Variants of a minibinder against a dioxygenase small subunit

The target is the small subunit of an aromatic-ring-hydroxylating dioxygenase from Actinomycetes.

Target sequence: MIDVDTGLRTRLLDFLVEESAALDERRYTDWLGLLTDDFVYEVPVPQSREDPGMAQHADGIYLAHESKSFLTMRFTRVDSDYAWAERPAAFIRHFVSNLRVLDAGARDGRWTVGTNVLVARSRLPEATSLSSAGRHDVIVETPDGLRLQHRTVYLDSELPNDSQTSVIY

Starting binder: MSQIIRDLIAYVRAHAGELTDDDGYADVMQRFADQHGLDVEQGREAFNNAGLFYDEDSEEYKLLARLRVAYAYSVVRERQ

Predicted structure:
């Protein structure tokens, strides 16, 4: 962990709090606006290793690898030729904690930030599903404020069934 | 919808009887990827693109997501 001043730590935390609120409240246009144009979202495949010290997540193979362009299409599409069932949306809640500045980069205004996230997903009357992950986020300063440039999600277990595949961690 | 997306959906339907467990899902997807000359990233992209035509809470989206996930895990296991 790199020691940074309290003001910067507060700015990084407030940014991630707003980013999580946008997802939890399904404010996807707002959420997309918090991303740089070159944003990439990655979820490498978690894997078990027999040897101590081996990586717990595969390199170069992903459960998700999505550009801002793809995410924009995913969250803002208006119509589809395919019907789907009308159901109340699931409740999603992100709990973000344990913020650590991992790298301040060689240039000002770029930080790598580690956090833990716990995501609760509920669709009544079903039981709440929980999943946890570590995240490494690249956050950059822009003329319009902080923006998320890269998110890598390190899942703590294999994805359960279908219920967690639509979650942005 | 592009032709490769239509081909993917048709292929999954034609092999539905093999989709009984994660290995079945992975095998079906590996064969589709091989037949179309797709690497693992291109295969994942095909699933993501097919998913754009379905609600994220629909059974169809969940099926496509599970196929994508099973395929990614199978590629990792083959590297080990």
């Amino acid at each position: 962990m790199i020691d940074v001043d309290t003001g910067l730590r507060t700015r990084l935390l407030d940014f991630l709090v707003e980013e999580s609120a946008a997802l939890d409240e399904r404010r996807y246009t707002d959420w997309l606006g918090l991303l740089t144009d070159d944003f990439v979202y990655e979820v490498p495949v978690p894997q078990s290793r027999e040897d101590p010290g081996m990586a717990q997540h595969a390199d170069g193979i992903y459960l998700a690898h999505e550009s801002k362009s793809f995410l924009t299409m995913r969250f803002t599409r208006v119509d589809s030729d395919y019907a789907w069932a009308e159901r109340p949306a699931a409740f999603i809640r992100h709990f973000v904690s344990n913020l650590r500045v991992l790298d301040a980069g060689a240039r000002d205004g770029r930080w790598t930030v580690g956090t833990n996230v716990l995501v609760a997903r509920s669709r009544l009357p079903e039981a709440t599903s929980l999943s946890s992950a570590g995240r490494h986020d690249v956050i950059v300063e822009t003329p319009d404020g902080l923006r998320l440039q890269h998110r890598t999600v390190y899942l703590d277990s294999e994805l359960p069934n279908d219920s967690q595949t639509s979650v942005i961690y | 919808m592009s032709q490769i997306i239509r081909d993917l959906i048709a292929y999954v339907r034609a092999h539905a009887g093999e989709l009984t467990d994660d290995d079945g899902y992975a095998d079906v997807m590996q064969r589709f990827a091989d037949q179309h000359g797709l690497d693992v990233e291109q295969g994942r992209e095909a699933f993501n693109n097919a998913g754009l035509f379905y609600d994220e809470d629909s059974e169809e989206y969940k099926l496509l997501a599970r196929l994508r996930v099973a395929y990614a895990y199978s590629v990792v296991r083959e590297r080990q």

All structures and binding outcomes here are predicted by computation rather than measured at the bench.

Design 1. Does p.Asn48Arg + p.Asp55Gly + p.Tyr61Glu make a better binder than the starting sequence, our first incumbent? Prediction: no, a poorer one. Originally, binder Asn48 rests against target Phe70 and binder Asp55 against target Trp84, while binder Tyr61 grazes target Thr165 and Ser166. The variant cannot be placed reliably on the target, and no single mutation can take the blame.

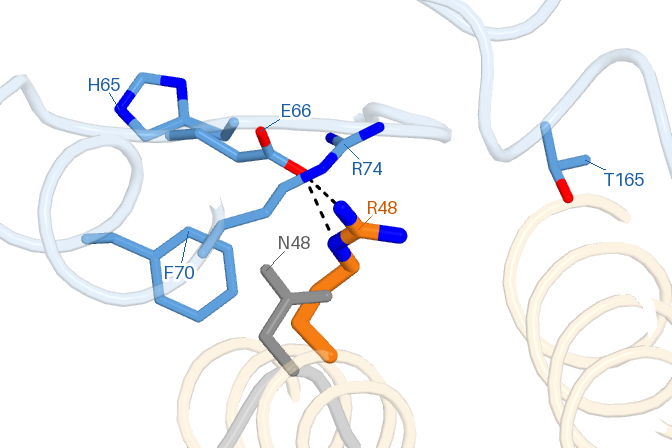
The p.Asn48Arg site, with the old side chain gray, the new one orange, and target residues including His65, Phe70 and Arg74 blue. In every panel, a dashed line is a polar contact in that particular model; the text goes by what most predictions agree on, which may be fewer bonds.

Design 2. Does p.Arg79Ile leave the target bound more firmly than the incumbent does? Prediction: no, less firmly. Arg79, in binder helix 4, lies against target Ile61 and hydrogen-bonds to the backbone of target Asp59. An isoleucine side chain cannot donate that bond, which may explain the loss, although its own position is uncertain.

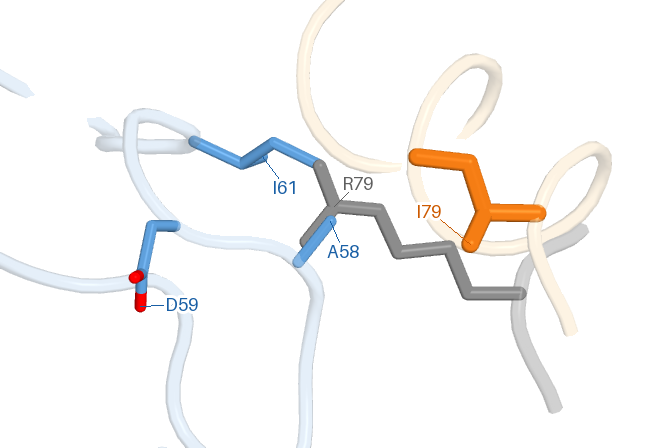
Mutation p.Arg79Ile beside target Ala58, Asp59 and Ile61.

Design 3. Would you expect p.Phe53Tyr to help the binder engage the target? Prediction: no, it should hinder engagement. Phe53, ending binder helix 3, contacts target Tyr82 and makes a backbone hydrogen bond to target Ser80. The added hydroxyl may be hard to accommodate, but there is no dependable model of the variant to confirm this.

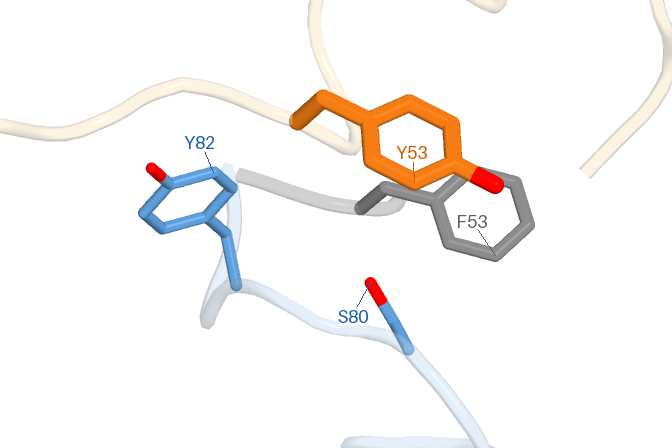
Mutation p.Phe53Tyr with target Ser80 and Tyr82.

Design 4. Is the p.Arg66His version a better binder than the incumbent? Prediction: no, it is poorer. Arg66, in binder helix 4, only brushes target Asp162, and the variant's placement is unresolved. Losing a positive charge near that carboxylate could matter, though so faint a contact explains little.

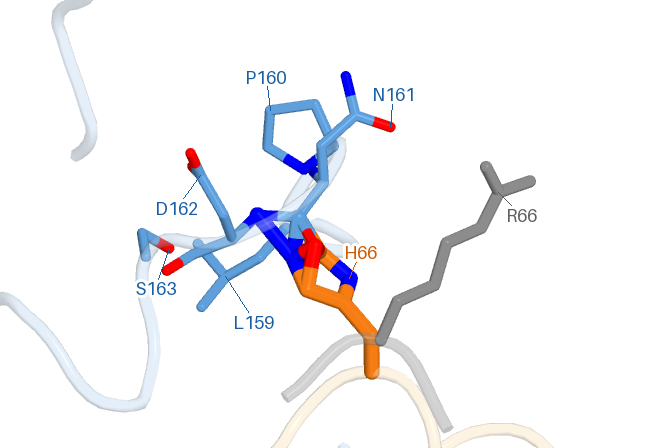
Mutation p.Arg66His near the target stretch from Leu159 to Ser163.

Design 5. Is the target held more firmly with p.Tyr61Val? Prediction: no, less firmly. Tyr61, in binder helix 4, just reaches target Thr165 and Ser166. Valine is shorter and less suited to a helix, and either property might contribute, but no trustworthy arrangement of the complex emerges.

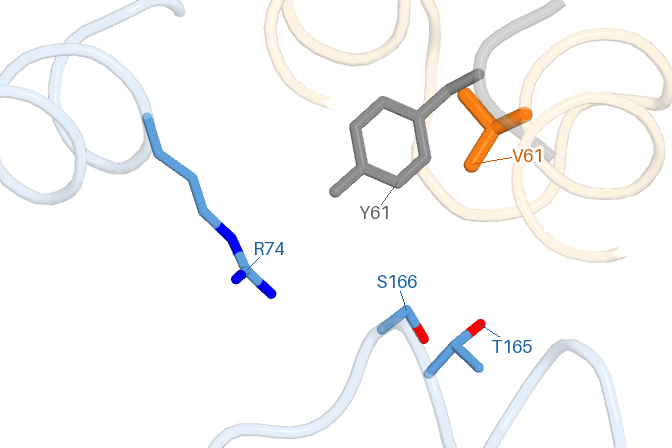
Mutation p.Tyr61Val with target Arg74, Thr165 and Ser166.

Design 6. Should p.Asn49Asp + p.Leu63Thr + p.Val76Ala help engagement? Prediction: yes, it should help. Val76, in binder helix 4, contacts target Val45, Gln47, Ala58 and Ile61, whereas alanine keeps only Val45. Binder residue 49 skims target Phe70 before and after, and binder residue 63 has no stable partner in either form. A smaller residue at 76 may ease crowding, but its effect is not isolated. All three mutations pass into the new incumbent.

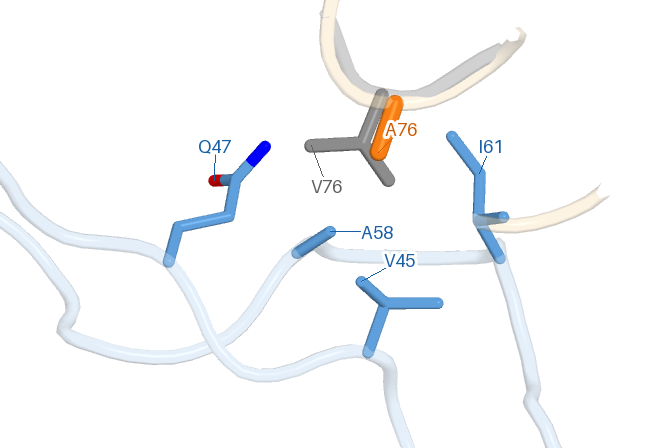
Mutation p.Val76Ala among target Val45, Gln47, Ala58 and Ile61.

Design 7. Does p.Met1Ile + p.Arg13Val + p.Arg44Asp give a better binder than this incumbent? Prediction: no, a far poorer one. Binder Met1 and Arg13 make no lasting target contact, but Arg44, in helix 3, lies along target Tyr62 and His65 and hydrogen-bonds to the His65 backbone. The short, negative aspartate is thus the natural suspect, though the mutations come together and the variant has no reliable bound structure.

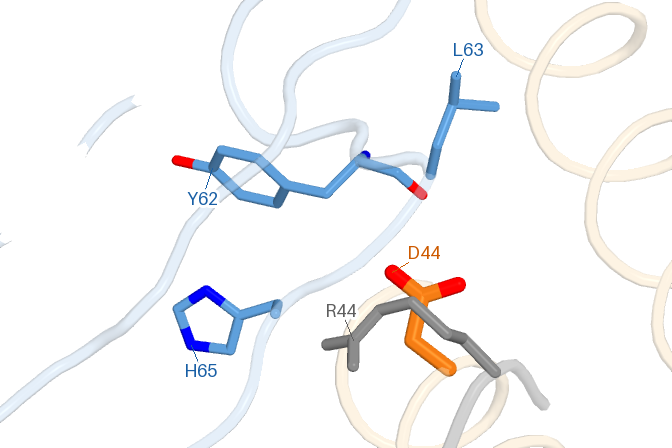
Mutation p.Arg44Asp beside target Tyr62, Leu63 and His65.

Design 8. Does p.Glu56Tyr tighten the hold on the target? Prediction: no, it loosens it. Glu56, in the binder loop between helices 3 and 4, contacts target Ser166 and forms a salt bridge with target Arg74. Where tyrosine would sit is unclear, but it is neutral, so the lost charge pairing is a plausible cause.

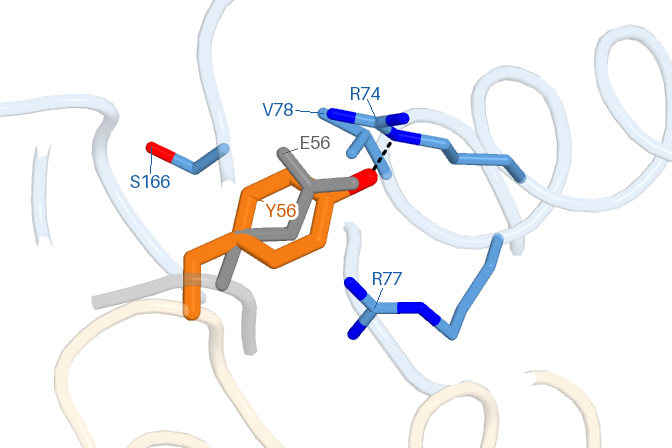
Mutation p.Glu56Tyr with target Arg74, Arg77, Val78 and Ser166.

Design 9. Would you expect p.Leu52Asn + p.Glu56Ser + p.Ala76Ile to aid engagement? Prediction: no, it should hinder it severely. Leu52, in binder helix 3, nestles against target Phe70, Met73 and Arg74, and its backbone hydrogen-bonds to target Arg77. Polar asparagine probably suits that largely greasy patch badly, serine cannot keep the Glu56 salt bridge, and isoleucine adds bulk beside target Val45. The new contacts are unknown, and these possible costs cannot be separated.

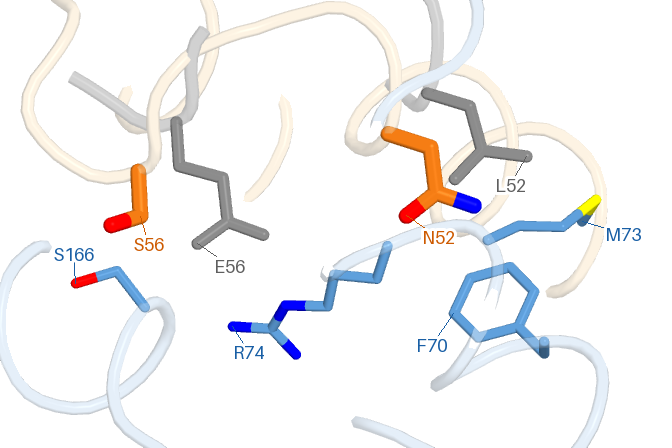
Mutations p.Leu52Asn + p.Glu56Ser with target Phe70, Met73, Arg74 and Ser166.

Design 10. Is the binder with p.Asp57Ala + p.Glu60Gln + p.Tyr61Phe better than the incumbent? Prediction: no, it is much poorer. Asp57, in the binder loop, forms salt bridges with target Arg121 and Arg123, while binder Glu60 has no consistent partner and binder Tyr61 hardly meets target Ser166. Removing those bridges seems the likeliest cost, although the variant finds no convincing fit and the other mutations may contribute.

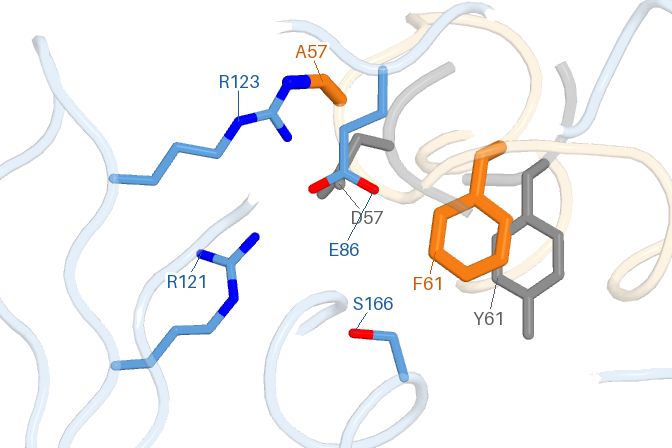
Mutations p.Asp57Ala + p.Tyr61Phe with target Glu86, Arg121, Arg123 and Ser166.

Design 11. Does p.Asn48Gln leave the target more firmly bound? Prediction: yes, more firmly. At this position in binder helix 3, both amides lean on target Phe70. Glutamine's extra methylene may allow a more comfortable fit, though the unchanged partner leaves the reason open. The incumbent now carries Gln48.

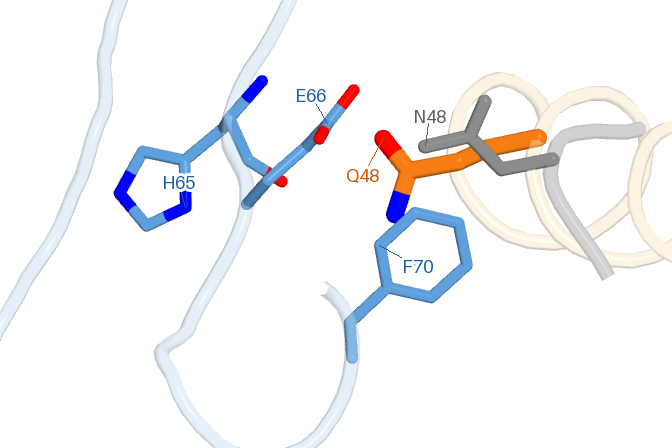
Mutation p.Asn48Gln beside target His65, Glu66 and Phe70.

Design 12. Should p.Ala65Ser help the binder engage? Prediction: no, it should hinder it. Ala65, in binder helix 4, sits against target Thr165, and serine hydrogen-bonds to that same residue. A new hydrogen bond need not be a gain: the hydroxyl must give up water to make it, and here the exchange may not pay.

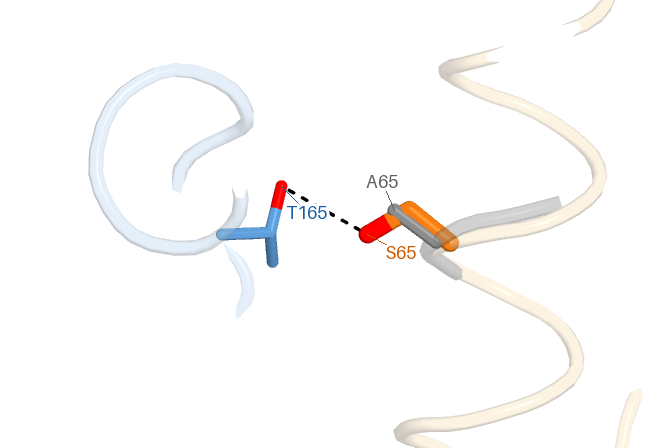
Mutation p.Ala65Ser next to target Thr165.

Design 13. Does p.Asp57Ala on its own make a better binder? Prediction: no, a poorer one. The salt bridges to target Arg121 and Arg123 vanish, leaving alanine in glancing contact with target Arg87 and Arg123. Binder Phe53 also loses target Tyr82, binder Asp55 loses target Ala85, and binder Glu56 loses a salt bridge to target Arg77. This suggests that Asp57 helps position the whole loop.

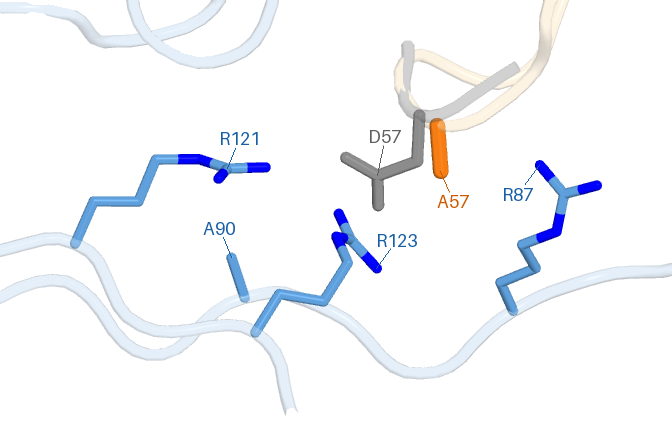
Mutation p.Asp57Ala with target Arg87, Ala90, Arg121 and Arg123.

Design 14. Is the target gripped more firmly after p.Phe47Leu? Prediction: yes, more firmly. Neither side chain at this site in binder helix 3 keeps steady contact with the target, but binder Arg44 gains a contact with target Ala64. The benefit may be indirect, through the way the helix settles. Leu47 joins the incumbent.

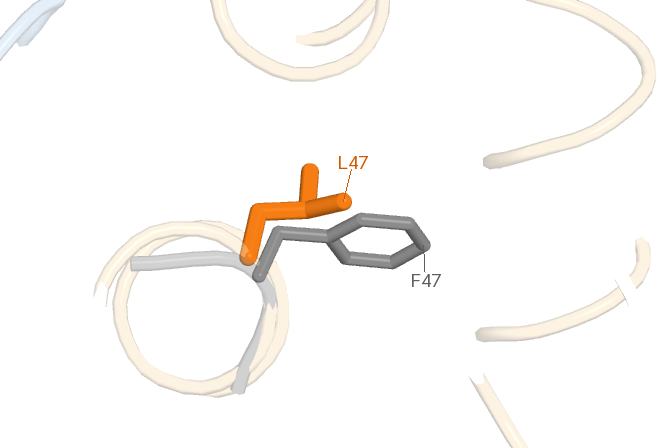
Mutation p.Phe47Leu, with no target residue close enough to draw.

Design 15. Would you expect p.Leu52Asp + p.Glu56Tyr + p.Asp57Met to help engagement? Prediction: no, it should hinder it greatly. A charge replaces the binder leucine that faces target Phe70, Met73 and Arg74. The binder loop also loses Glu56, now touching only target Ser166, and the Asp57 bridges to target Arg121 and Arg123. No credible complex results, but the chemistry appears mismatched at both patches.

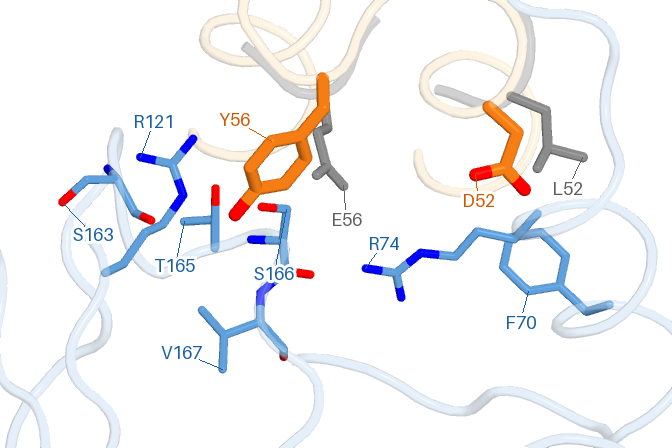
Mutations p.Leu52Asp + p.Glu56Tyr laid onto the earlier design's pose, with target residues including Phe70, Arg74, Arg121 and Ser166.

Design 16. Is the p.Glu41Asp version a better binder than the incumbent? Prediction: yes, it is better. Glu41, in binder helix 3, has no persistent target contact, and the shorter aspartate keeps the charge while just grazing target Gly60. That hardly explains the gain. Asp41 is carried forward.

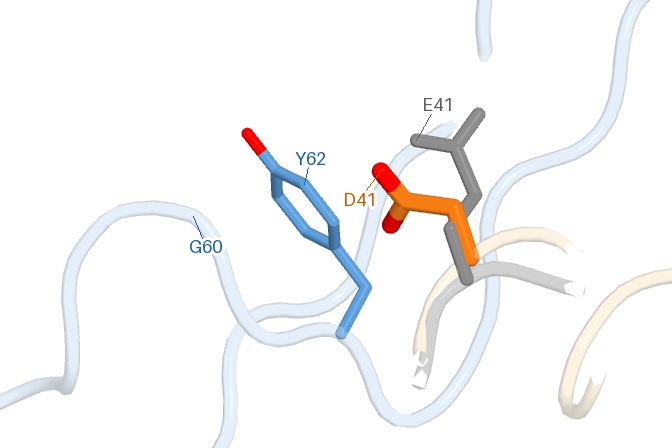
Mutation p.Glu41Asp near target Gly60 and Tyr62.

Design 17. Does p.Arg44Gln leave the target bound more firmly? Prediction: no, far less firmly. Binder Arg44 stretches across target Tyr62, Ala64 and His65. Glutamine trades this packing for a hydrogen bond to the Tyr62 backbone, and binder Arg68 stops resting on target Leu63. Arginine's reach, and perhaps its charge, seem to matter, which also fits design 7.

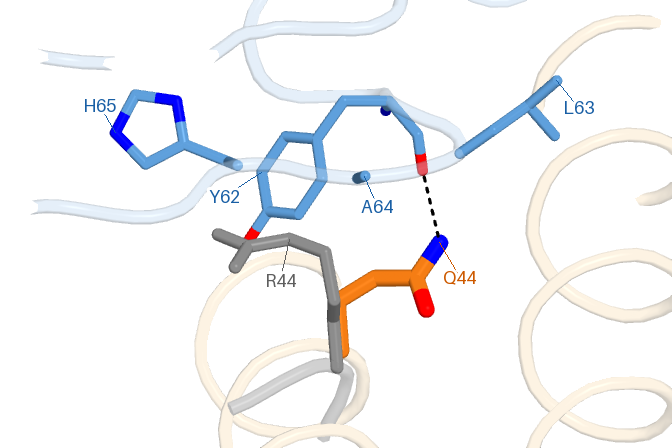
Mutation p.Arg44Gln along target Tyr62, Leu63, Ala64 and His65.

The best of the series is design 16, which differs from the start by p.Glu41Asp + p.Phe47Leu + p.Asn48Gln + p.Asn49Asp + p.Leu63Thr + p.Val76Ala. It is predicted to bind far better than the start, with a confidently modelled interface.

Final binder: MSQIIRDLIAYVRAHAGELTDDDGYADVMQRFADQHGLDVDQGREALQDAGLFYDEDSEEYKTLARLRVAYAYSVARERQ

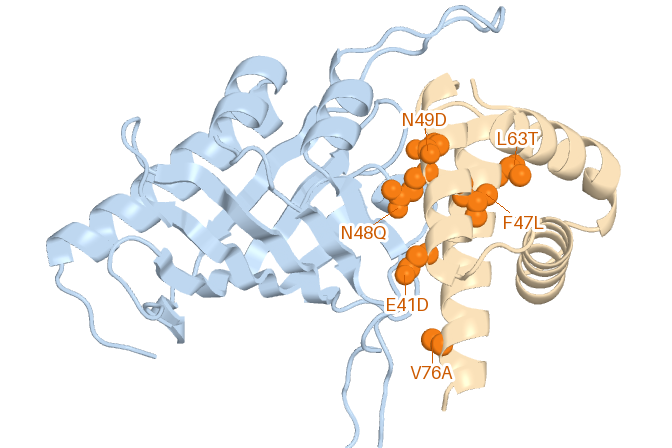
The whole final complex, with the target pale blue, the binder pale orange and the side chains that differ from the start as orange spheres.

What, then, does this target want? In binder helix 3, the predictions favor a long arginine at 44 across target Tyr62, Ala64 and His65, and a hydrophobic leucine at 52 against target Phe70 and Met73, though Leu52 is only ever changed alongside other residues. They also favor glutamine at 48, which in the final model meets target Phe70 and hydrogen-bonds to the target His65 backbone. In the binder loop they favor acids facing the target's arginines: Glu56 for Arg74, and Asp57 for Arg121 and Arg123. Nearby, the backbones of binder Gly51, Leu52 and Tyr54 hydrogen-bond to target Arg77.

In binder helix 4, the predictions favor a small, nonpolar alanine at 65, probably another at 76, and keeping Tyr61, Arg66 and Arg79. Binder Arg68, Val69 and Tyr73 all cover target Leu63, although no design tests them. The changes they disfavor are neutralizing Glu56 or Asp57, shortening Arg44, adding a hydroxyl at binder position 53 or 65 and, less certainly, making position 52 polar.